# Side-chain replacements in an antibody Fv against a Xanthobacteraceae nitroreductase

Target nitroreductase: MPDHGKLVPWRFILLEGEGRARAGAALADVLTQVEPDATPRRVEDERNRFLRAPVVVAVVSSAATHVKIPEIEQVLSSAAVVENLLIAATALGYGVTWLTEWPAYEPKARAALGLAEHERIAGFVYIGTATQKLEDRPRPNLDEIVTRF

Starting Fv: VH: EVQLQESGPSLVKPSQTLSLTCSVTGDSISTGFWSWIRKFPGNKLEYMGYIFLDGSTYYHPSLKSRISITRDTSKNQYYLQLNSVTTEDTATYYCASSPNEVWGAGTTVTVSS VL: DIVLTQSPATLSVTPGDSVSLSCRASQSIGIVLHWYQQKSHESPRLLIKYADMLVSGIPSRFSGSGSGTDFTLSINSVETEDFGMYFCQQLLTDPLTFGGGTKLEIK

Here is the predicted structure of the unmutated complex.
């Protein structure tokens, strides 16, 4: 686990069992407030968002003002935690998907998931049984993403 | 409109099993989660547990050794079984849709010799 | 377990008064708090979801506020039909827990 001078600026919220349904219902109710013209189908899709996997892990950045550690470095460490979780779950033979989408950015959605005002969602990691291998993704063109000093 | 109604015995003897039925109309119990809550004399409420759309359950840790929540989707009913009851299980029992929190009318169960 | 402490235990008011009921959580629960009303011989009725979201069909004289550990249910100009018990519930972590209740009664 990445550690930044023994500062741990991240935490996990484990969504399993009813917690997935409660979190989905909370997001559906927030959606009706922030998007009053959302269709019934869109609201129901949000209610069921976390039911698509038996386990969902919300990786939370708890980055805050610190006397020595810039906030950006704390946020970056939470992204590294998400990647470590993906690698570990894959190594154990699970299927995994990292998503953010609107709940990661809407302040009321974050509060409805129990986040403090300064906290942000680095990602939702959906973990389930891998029944189908994913193909390797196309690689970016190195000339487009590499520059020489 | 979702409606829930509890049914079952009003008197149960100590050491027996309390069995209650919740009948649901206006929604399918195959969606969401469905819970049991009880209210003790003195107005203390306790969330007992739930059954979820895939048949999985959650039980309050203090009840886990003696509680069972089951369902029959063809009848749109779900059930509470509480084994080895004592007088401390005397309460009004509610079924509820969670998290929508529509509650049944409640049924009072007395555990007494 | 998260303990919810409601105060006052009893609140005596005259119809037309405006009142506030308090619910305090033993640890932060964000906004994951519901408010219920239970009148004599009735089942609980959900009033407010997630601290401040008024449930459809509930009169607008009811409102909720707060976050973290301190939450308030407000009733603007109490009507005679409002007397009864009021409970808060946290839904953030298992086991889900309720407050001890506030009795709203006629003065």
């Amino acid at each position: 686990m990445p550690d930044h001078g023994k500062l741990v600026p991240w935490r996990f919220i484990l969504l399993e069992g009813e917690g997935r349904a409660r979190a989905g219902a909370a997001l559906a109710d927030v959606l009706t407030q922030v998007e009053p013209d959302a269709t019934p189908r869109r609201v129901e899709d949000e209610r069921n968002r976390f039911l698509r996997a038996p386990v969902v892990v919300a990786v939370v950045s708890s980055a805050a003002t610190h006397v020595k550690i810039p906030e950006i470095e704390q946020v970056l460490s939470s992204a590294a935690v998400v990647e470590n979780l993906l690698i570990a779950a894959t190594a154990l033979g699970y299927g995994v998907t990292w998503l953010t989408e609107w709940p990661a950015y809407e302040p009321k959605a974050r509060a409805a998931l129990g986040l403090a005002e300064h906290e942000r969602i680095a990602g939702f990691v959906y973990i389930g049984t891998a029944t189908q291998k994913l193909e390797d993704r196309p690689r970016p063109n190195l000339d487009e993403i590499v520059t020489r000093f | 409109e979702v409606q829930l109604q509890e049914s079952g015995p009003s008197l149960v003897k100590p050491s027996q099993t309390l069995s209650l039925t919740c009948s649901v109309t206006g929604d399918s119990i195959s969606t969401g989660f469905w819970s049991w809550i009880r209210k003790f004399p003195g107005n203390k409420l306790e969330y007992m547990g739930y059954i979820f759309l895939d048949g999985s359950t959650y039980y309050h840790p203090s009840l886990k050794s003696r509680i069972s929540i089951t369902r029959d989707t063809s009848k749109n009913q779900y059930y509470l079984q509480l084994n080895s009851v004592t007088t401390e299980d005397t309460a009004t029992y509610y079924c509820a849709s969670s998290p929508n929190e529509v509650w049944g009318a409640g049924t009072t169960v007395t555990v007494s010799s | 377990d998260i303990v919810l402490t409601q105060s006052p235990a009893t609140l005596s008011v005259t119809p037309g008064d405006s009142v506030s009921l308090s619910c305090r959580a033993s640890q932060s629960i964000g906004i994951v708090l519901h408010w219920y009303q239970q009148k004599s011989h009735e089942s609980p009725r959900l009033l407010i979801k997630y601290a401040d979201m008024l449930v459809s069909g509930i009169p607008s004289r009811f409102s909720g506020s707060g976050s973290g550990t301190d939450f308030t249910l407000s009733i603007n100009s109490v009507e005679t039909e409002d007397f009864g018990m009021y409970f808060c519930q946290q839904l953030l972590t298992d086991p889900l827990t309720f407050g001890g209740g506030t009795k709203l009664e006629i003065k």

The site is mostly helical, taking in target residues from Gly17 to Gln33 and from Lys108 to Leu115. Heavy-chain loops meet Glu18 and Ala21, while the light chain covers Arg22, Asp29 and the patch around Ala112. Residues are numbered sequentially along each chain, not by an antibody scheme.

All structures and binding outcomes here are computed, and none is measured. Each mutant is built on and compared with the working design, the best so far.

## Light-chain I31V

The I31V mutant is predicted to bind less well than the working design. Ile31 in CDR-L1 rests against target Lys108, Ala111 and Ala112 and forms a backbone hydrogen bond with Ala111. Valine, one carbon shorter, keeps only the Ala111 packing. Despite added Asp29 contacts, the patch seems to loosen, as the salt bridge from light-chain Asp52 to target Lys108 also disappears. Ile31 stays.

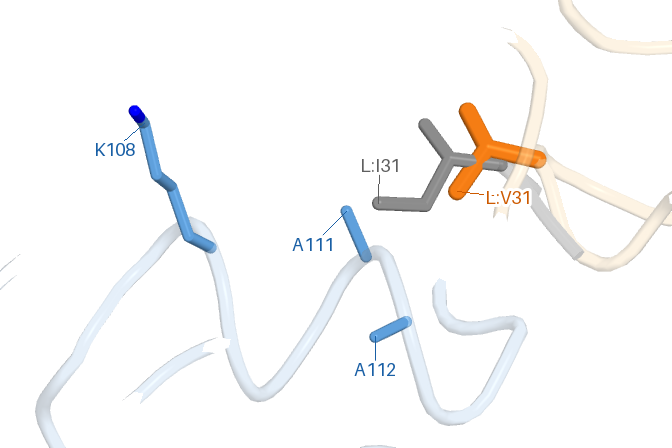
Light-chain I31V with target Lys108, Ala111 and Ala112, showing the old side chain in gray, the new in orange and target residues in blue. Only one of the repeated predictions is pictured each time, with dashes for its possible hydrogen bonds; the discussion ignores those that don't recur across predictions.

## Heavy-chain F33W

Per the model, F33W probably boosts affinity. Phe33 in CDR-H1 lies against target Glu18 and Ala21. Tryptophan keeps both, reaches Arg22 and hydrogen-bonds to Glu18, plausibly because the indole offers a broader face and an NH donor. Trp33 enters the working design.

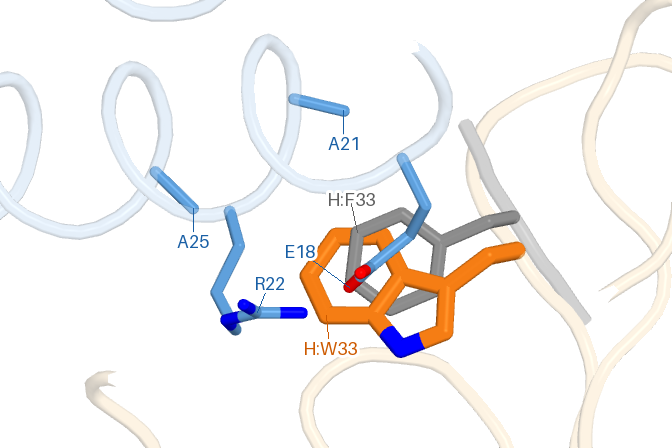
Heavy-chain F33W with target Glu18, Ala21, Arg22 and Ala25.

## Light-chain K49R

The computed outcome for K49R is a wash. Framework Lys49 forms a salt bridge with target Asp29, which arginine preserves with some added packing. Light-chain Tyr50 meanwhile loses its hydrogen bond to the target's Ala26 backbone. Either positive side chain appears adequate, and Lys49 stays.

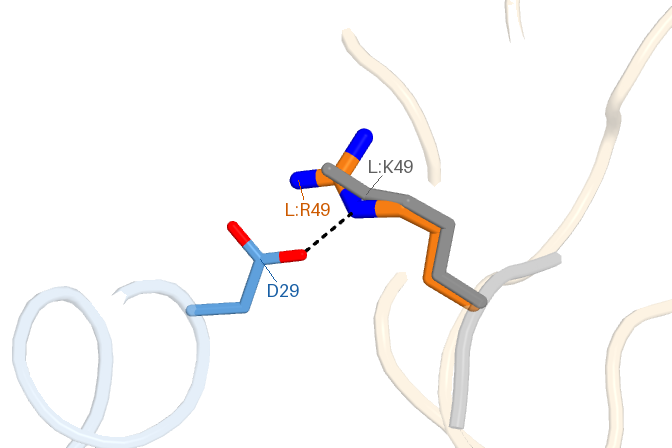
Light-chain K49R with target Asp29.

## Heavy-chain F52K

The F52K mutant falls far below the working design in predicted binding. Phe52 in CDR-H2 covers target Gly17, Glu18 and Ala21, whereas lysine cannot be placed reliably. A flexible, charged chain is probably a poor substitute for a flat ring here, even with Glu18 nearby. Phe52 is kept.

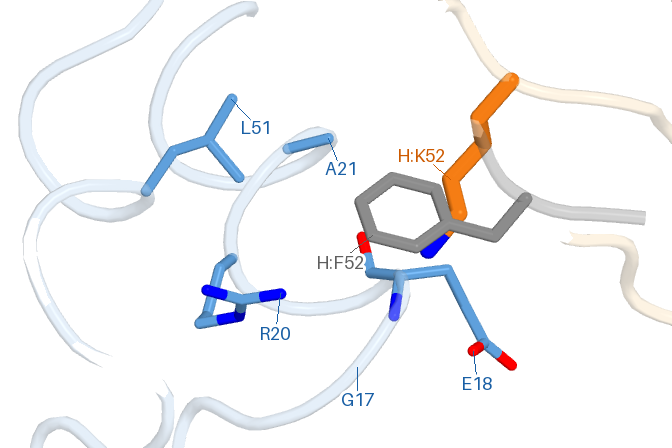
Heavy-chain F52K with target Gly17, Glu18, Arg20, Ala21 and Leu51.

## Heavy-chain P99N

P99N is expected to raise affinity. Pro99 in CDR-H3 has no consistent target contact, asparagine only grazes target Arg22 and Ala25, and light-chain Leu96 loses its contact with Arg22. These contacts do not explain the gain, though removing proline may let the loop settle differently. Asn99 is carried forward.

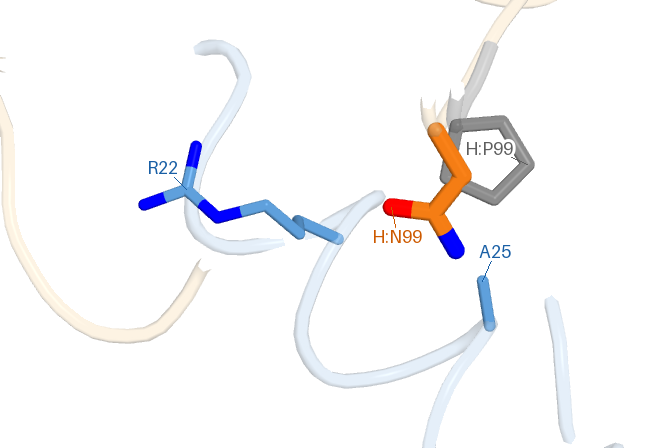
Heavy-chain P99N with target Arg22 and Ala25.

## Light-chain T93L

For T93L, the modelled result is essentially no change. Neither threonine nor leucine at this CDR-L3 position engages the target steadily, so the added hydrophobic surface presumably goes unused. Thr93 remains.

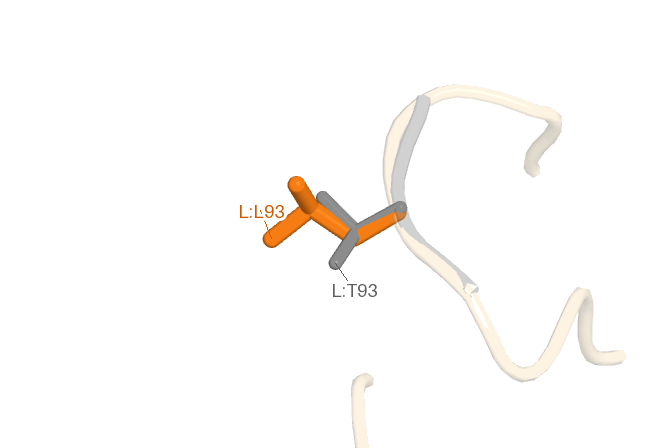
Light-chain T93L, with no target residue close enough to be drawn.

## Heavy-chain W33Y

The W33Y mutant underperforms the working design in predicted binding. Tyrosine retains the hydrogen bond and packing with target Glu18 but gives up Ala21 and Arg22, although light-chain Leu96 regains Arg22. A donor alone thus seems insufficient without the indole's breadth. Trp33 stays.

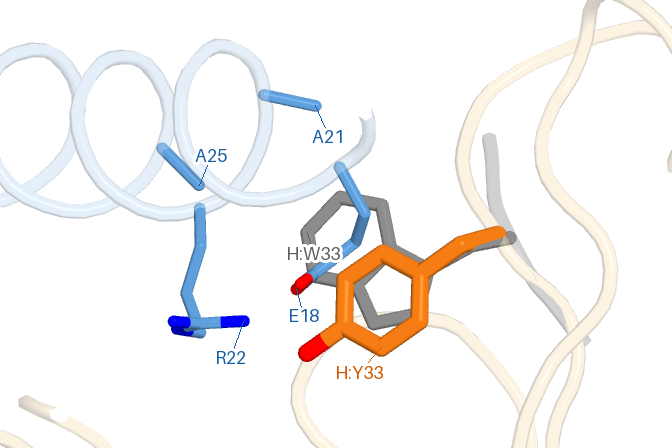
Heavy-chain W33Y with target Glu18, Ala21, Arg22 and Ala25.

## Light-chain Y50E

Per the model, Y50E probably lowers affinity sharply. Tyr50 in CDR-L2 sits against target Ala26 and Asp29 and hydrogen-bonds to the Ala26 backbone. Glutamate touches the same residues but loses that bond and brings a negative charge beside Asp29, making repulsion a likely cause. Tyr50 is kept.

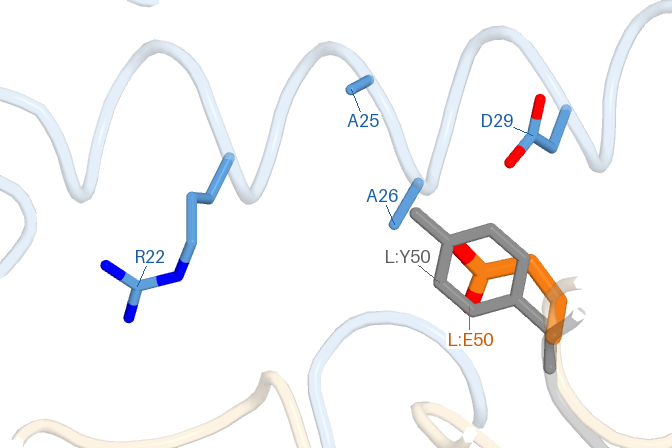
Light-chain Y50E with target Arg22, Ala25, Ala26 and Asp29.

## Heavy-chain L53S

The predicted outcome for L53S is neither gain nor loss. Leu53 in CDR-H2 only brushes target Leu51, and serine makes no lasting contact, suggesting that this edge of the interface contributes little. Leu53 remains.

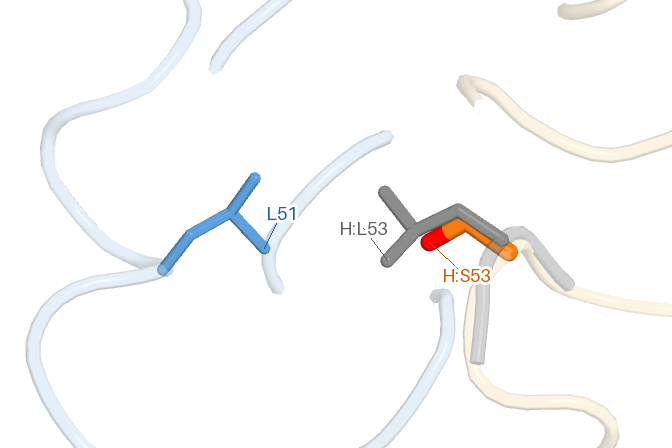
Heavy-chain L53S with target Leu51.

## Light-chain Y50L

The Y50L mutant's computed binding parallels that of the working design. Leucine still touches target Ala26 but lacks tyrosine's hydrogen bond and Asp29 contact. These therefore look dispensable, which points to charge as glutamate's main problem at this position. Tyr50 stays.

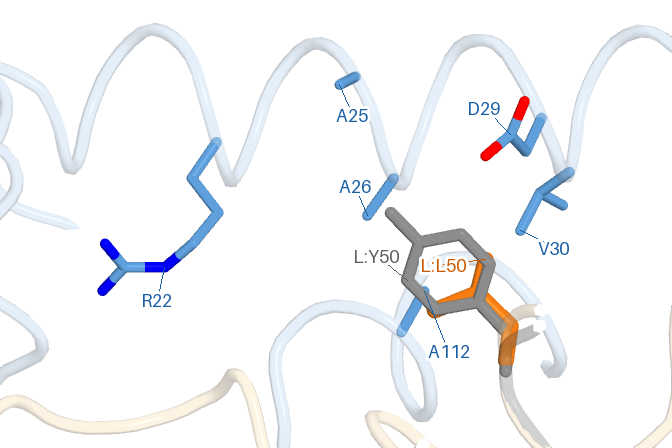
Light-chain Y50L with target Arg22, Ala25, Ala26, Asp29, Val30 and Ala112.

## Light-chain M53I

M53I is predicted to leave affinity about the same. Met53 in CDR-L2 stretches across target Asp29, Val30, Gln33 and Lys108. The shorter, branched isoleucine meets only Asp29 and Gln33, which appears to suffice. Met53 is retained.

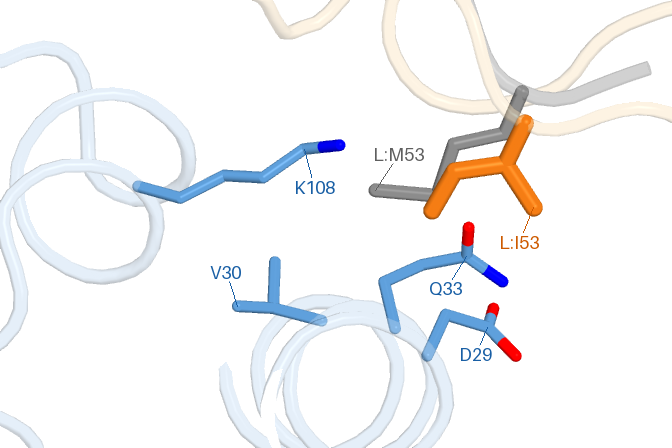
Light-chain M53I with target Asp29, Val30, Gln33 and Lys108.

## Heavy-chain F52L

The modelled outcome for F52L is a large loss. Where phenylalanine lies firmly over target Gly17, Glu18 and Ala21, leucine only skims Glu18 and Ala21. Light-chain Leu96 recovers contact with target Arg22, to no evident benefit. Hydrophobicity without a ring seems inadequate, and Phe52 stays.

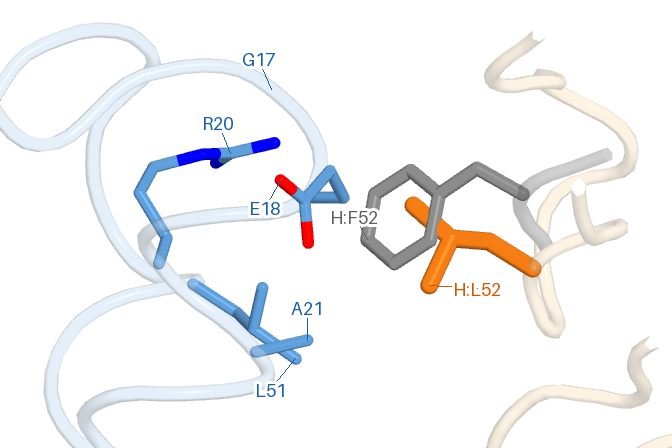
Heavy-chain F52L with target Gly17, Glu18, Arg20, Ala21 and Leu51.

## Light-chain L92Q

The L92Q mutant trails the working design in predicted binding. Leu92 in CDR-L3 nestles against target Gly114, while glutamine makes only glancing contact with Arg22, Leu113 and Gly114. A nonpolar side chain probably fits this loop surface more snugly than an amide. Leu92 is kept.

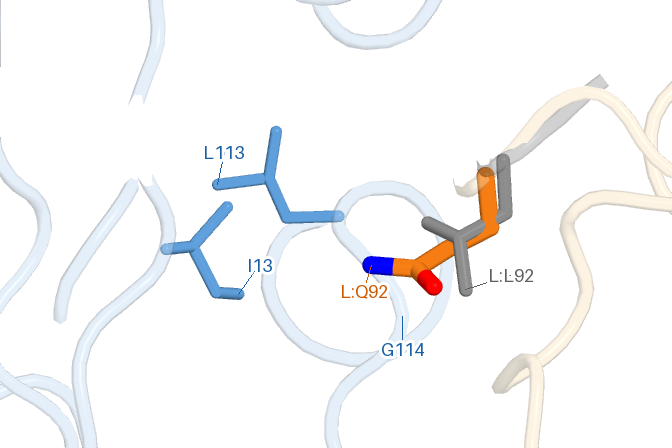
Light-chain L92Q with target Ile13, Leu113 and Gly114.

## Light-chain D94H

Per the model, D94H probably strengthens binding. Asp94 in CDR-L3 forms a salt bridge with target Arg22 but also sits near the like-charged Glu18. Histidine gives up the bridge and hydrogen-bonds to Glu18. Turning repulsion into attraction apparently outweighs the lost ion pair. His94 joins the working design.

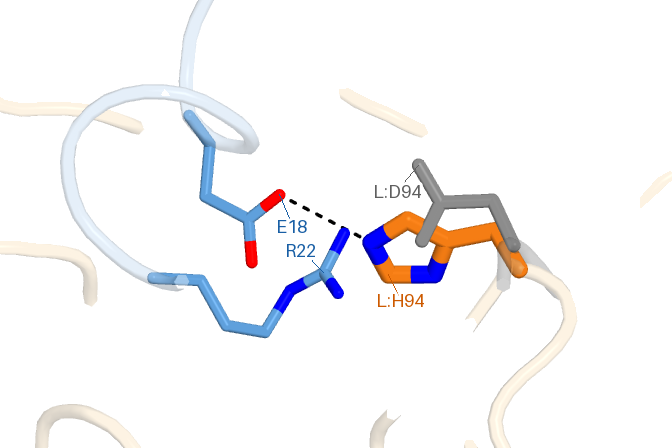
Light-chain D94H with target Glu18 and Arg22.

## Heavy-chain W33F

The computed result for W33F, which restores the starting residue, is a loss. Phenylalanine touches target Glu18 and Arg22 but lacks tryptophan's Ala21 contact and cannot donate the hydrogen bond to Glu18. Light-chain His94 evidently does not make the indole redundant. Trp33 stays.

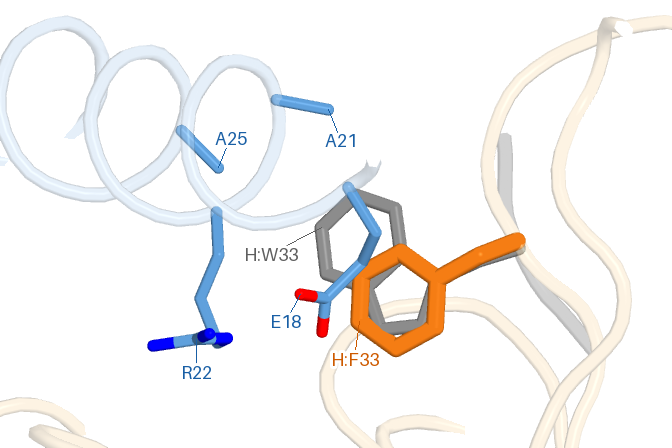
Heavy-chain W33F with target Glu18, Ala21, Arg22 and Ala25.

## Heavy-chain F52L with light-chain His94 present

In this background, the F52L mutant's predicted binding is far weaker than the working design's. Leucine now rests against target Gly17 and Glu18 but misses Ala21. The pose differs from the earlier one, yet again seems unable to match the ring's coverage. Phe52 remains.

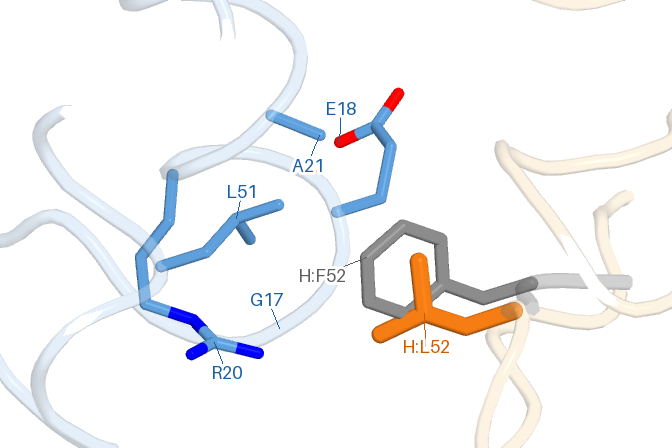
Heavy-chain F52L with target Gly17, Glu18, Arg20, Ala21 and Leu51.

## Heavy-chain F52H

F52H is expected to lower affinity, though less severely than leucine. Histidine keeps the contact with target Glu18 but loses Gly17 and Ala21, and light-chain Tyr50 drops its hydrogen bond to target Ala26. A smaller, polar ring may preserve part of the flat fit. Phe52 is retained.

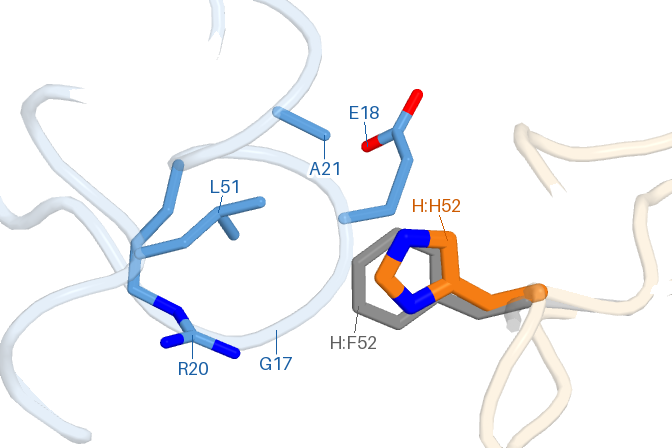
Heavy-chain F52H with target Gly17, Glu18, Arg20, Ala21 and Leu51.

## The final design

The best design carries heavy-chain F33W/P99N and light-chain D94H. It is predicted to bind far better than the starting Fv, with a confidently modelled interface.

Final Fv: VH: EVQLQESGPSLVKPSQTLSLTCSVTGDSISTGWWSWIRKFPGNKLEYMGYIFLDGSTYYHPSLKSRISITRDTSKNQYYLQLNSVTTEDTATYYCASSNNEVWGAGTTVTVSS VL: DIVLTQSPATLSVTPGDSVSLSCRASQSIGIVLHWYQQKSHESPRLLIKYADMLVSGIPSRFSGSGSGTDFTLSINSVETEDFGMYFCQQLLTHPLTFGGGTKLEIK

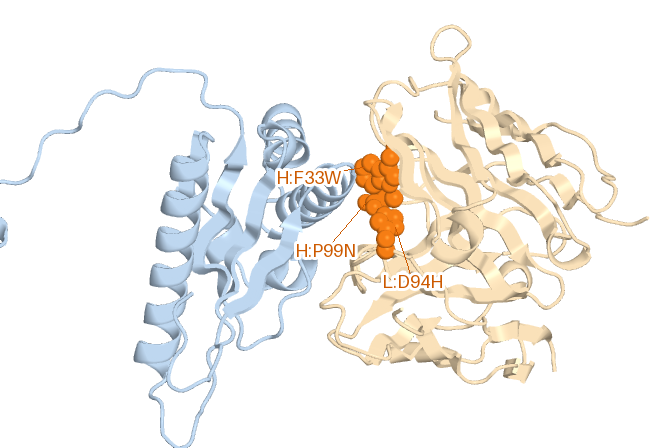
The whole final complex, with the target in pale blue, the binder in pale orange and side chains that differ from the start as orange spheres.

## What this target wants

Around target Gly17, Glu18, Ala21 and Arg22, the predictions favor broad aromatic faces and hydrogen-bond donors. Heavy-chain position 33 does best with tryptophan, which supplies both, and heavy-chain position 52 with phenylalanine. Light-chain position 94 prefers histidine to an acid beside Glu18. Asparagine is favored over proline at heavy-chain position 99, for reasons the contacts leave open.

Near target Asp29, the predictions accept lysine or arginine at light-chain position 49, tyrosine or leucine at 50, and methionine or isoleucine at 53. Against target Lys108 to Gly114, they favor the nonpolar light-chain Ile31 and Leu92. The replacements tried at heavy-chain 53 and light-chain 93 make little difference.

The predictions argue most strongly against lysine or leucine at heavy-chain 52 and a negative charge at light-chain 50. They also disfavor smaller rings at heavy-chain 33 and 52, shortening light-chain Ile31, and a polar amide in place of light-chain Leu92.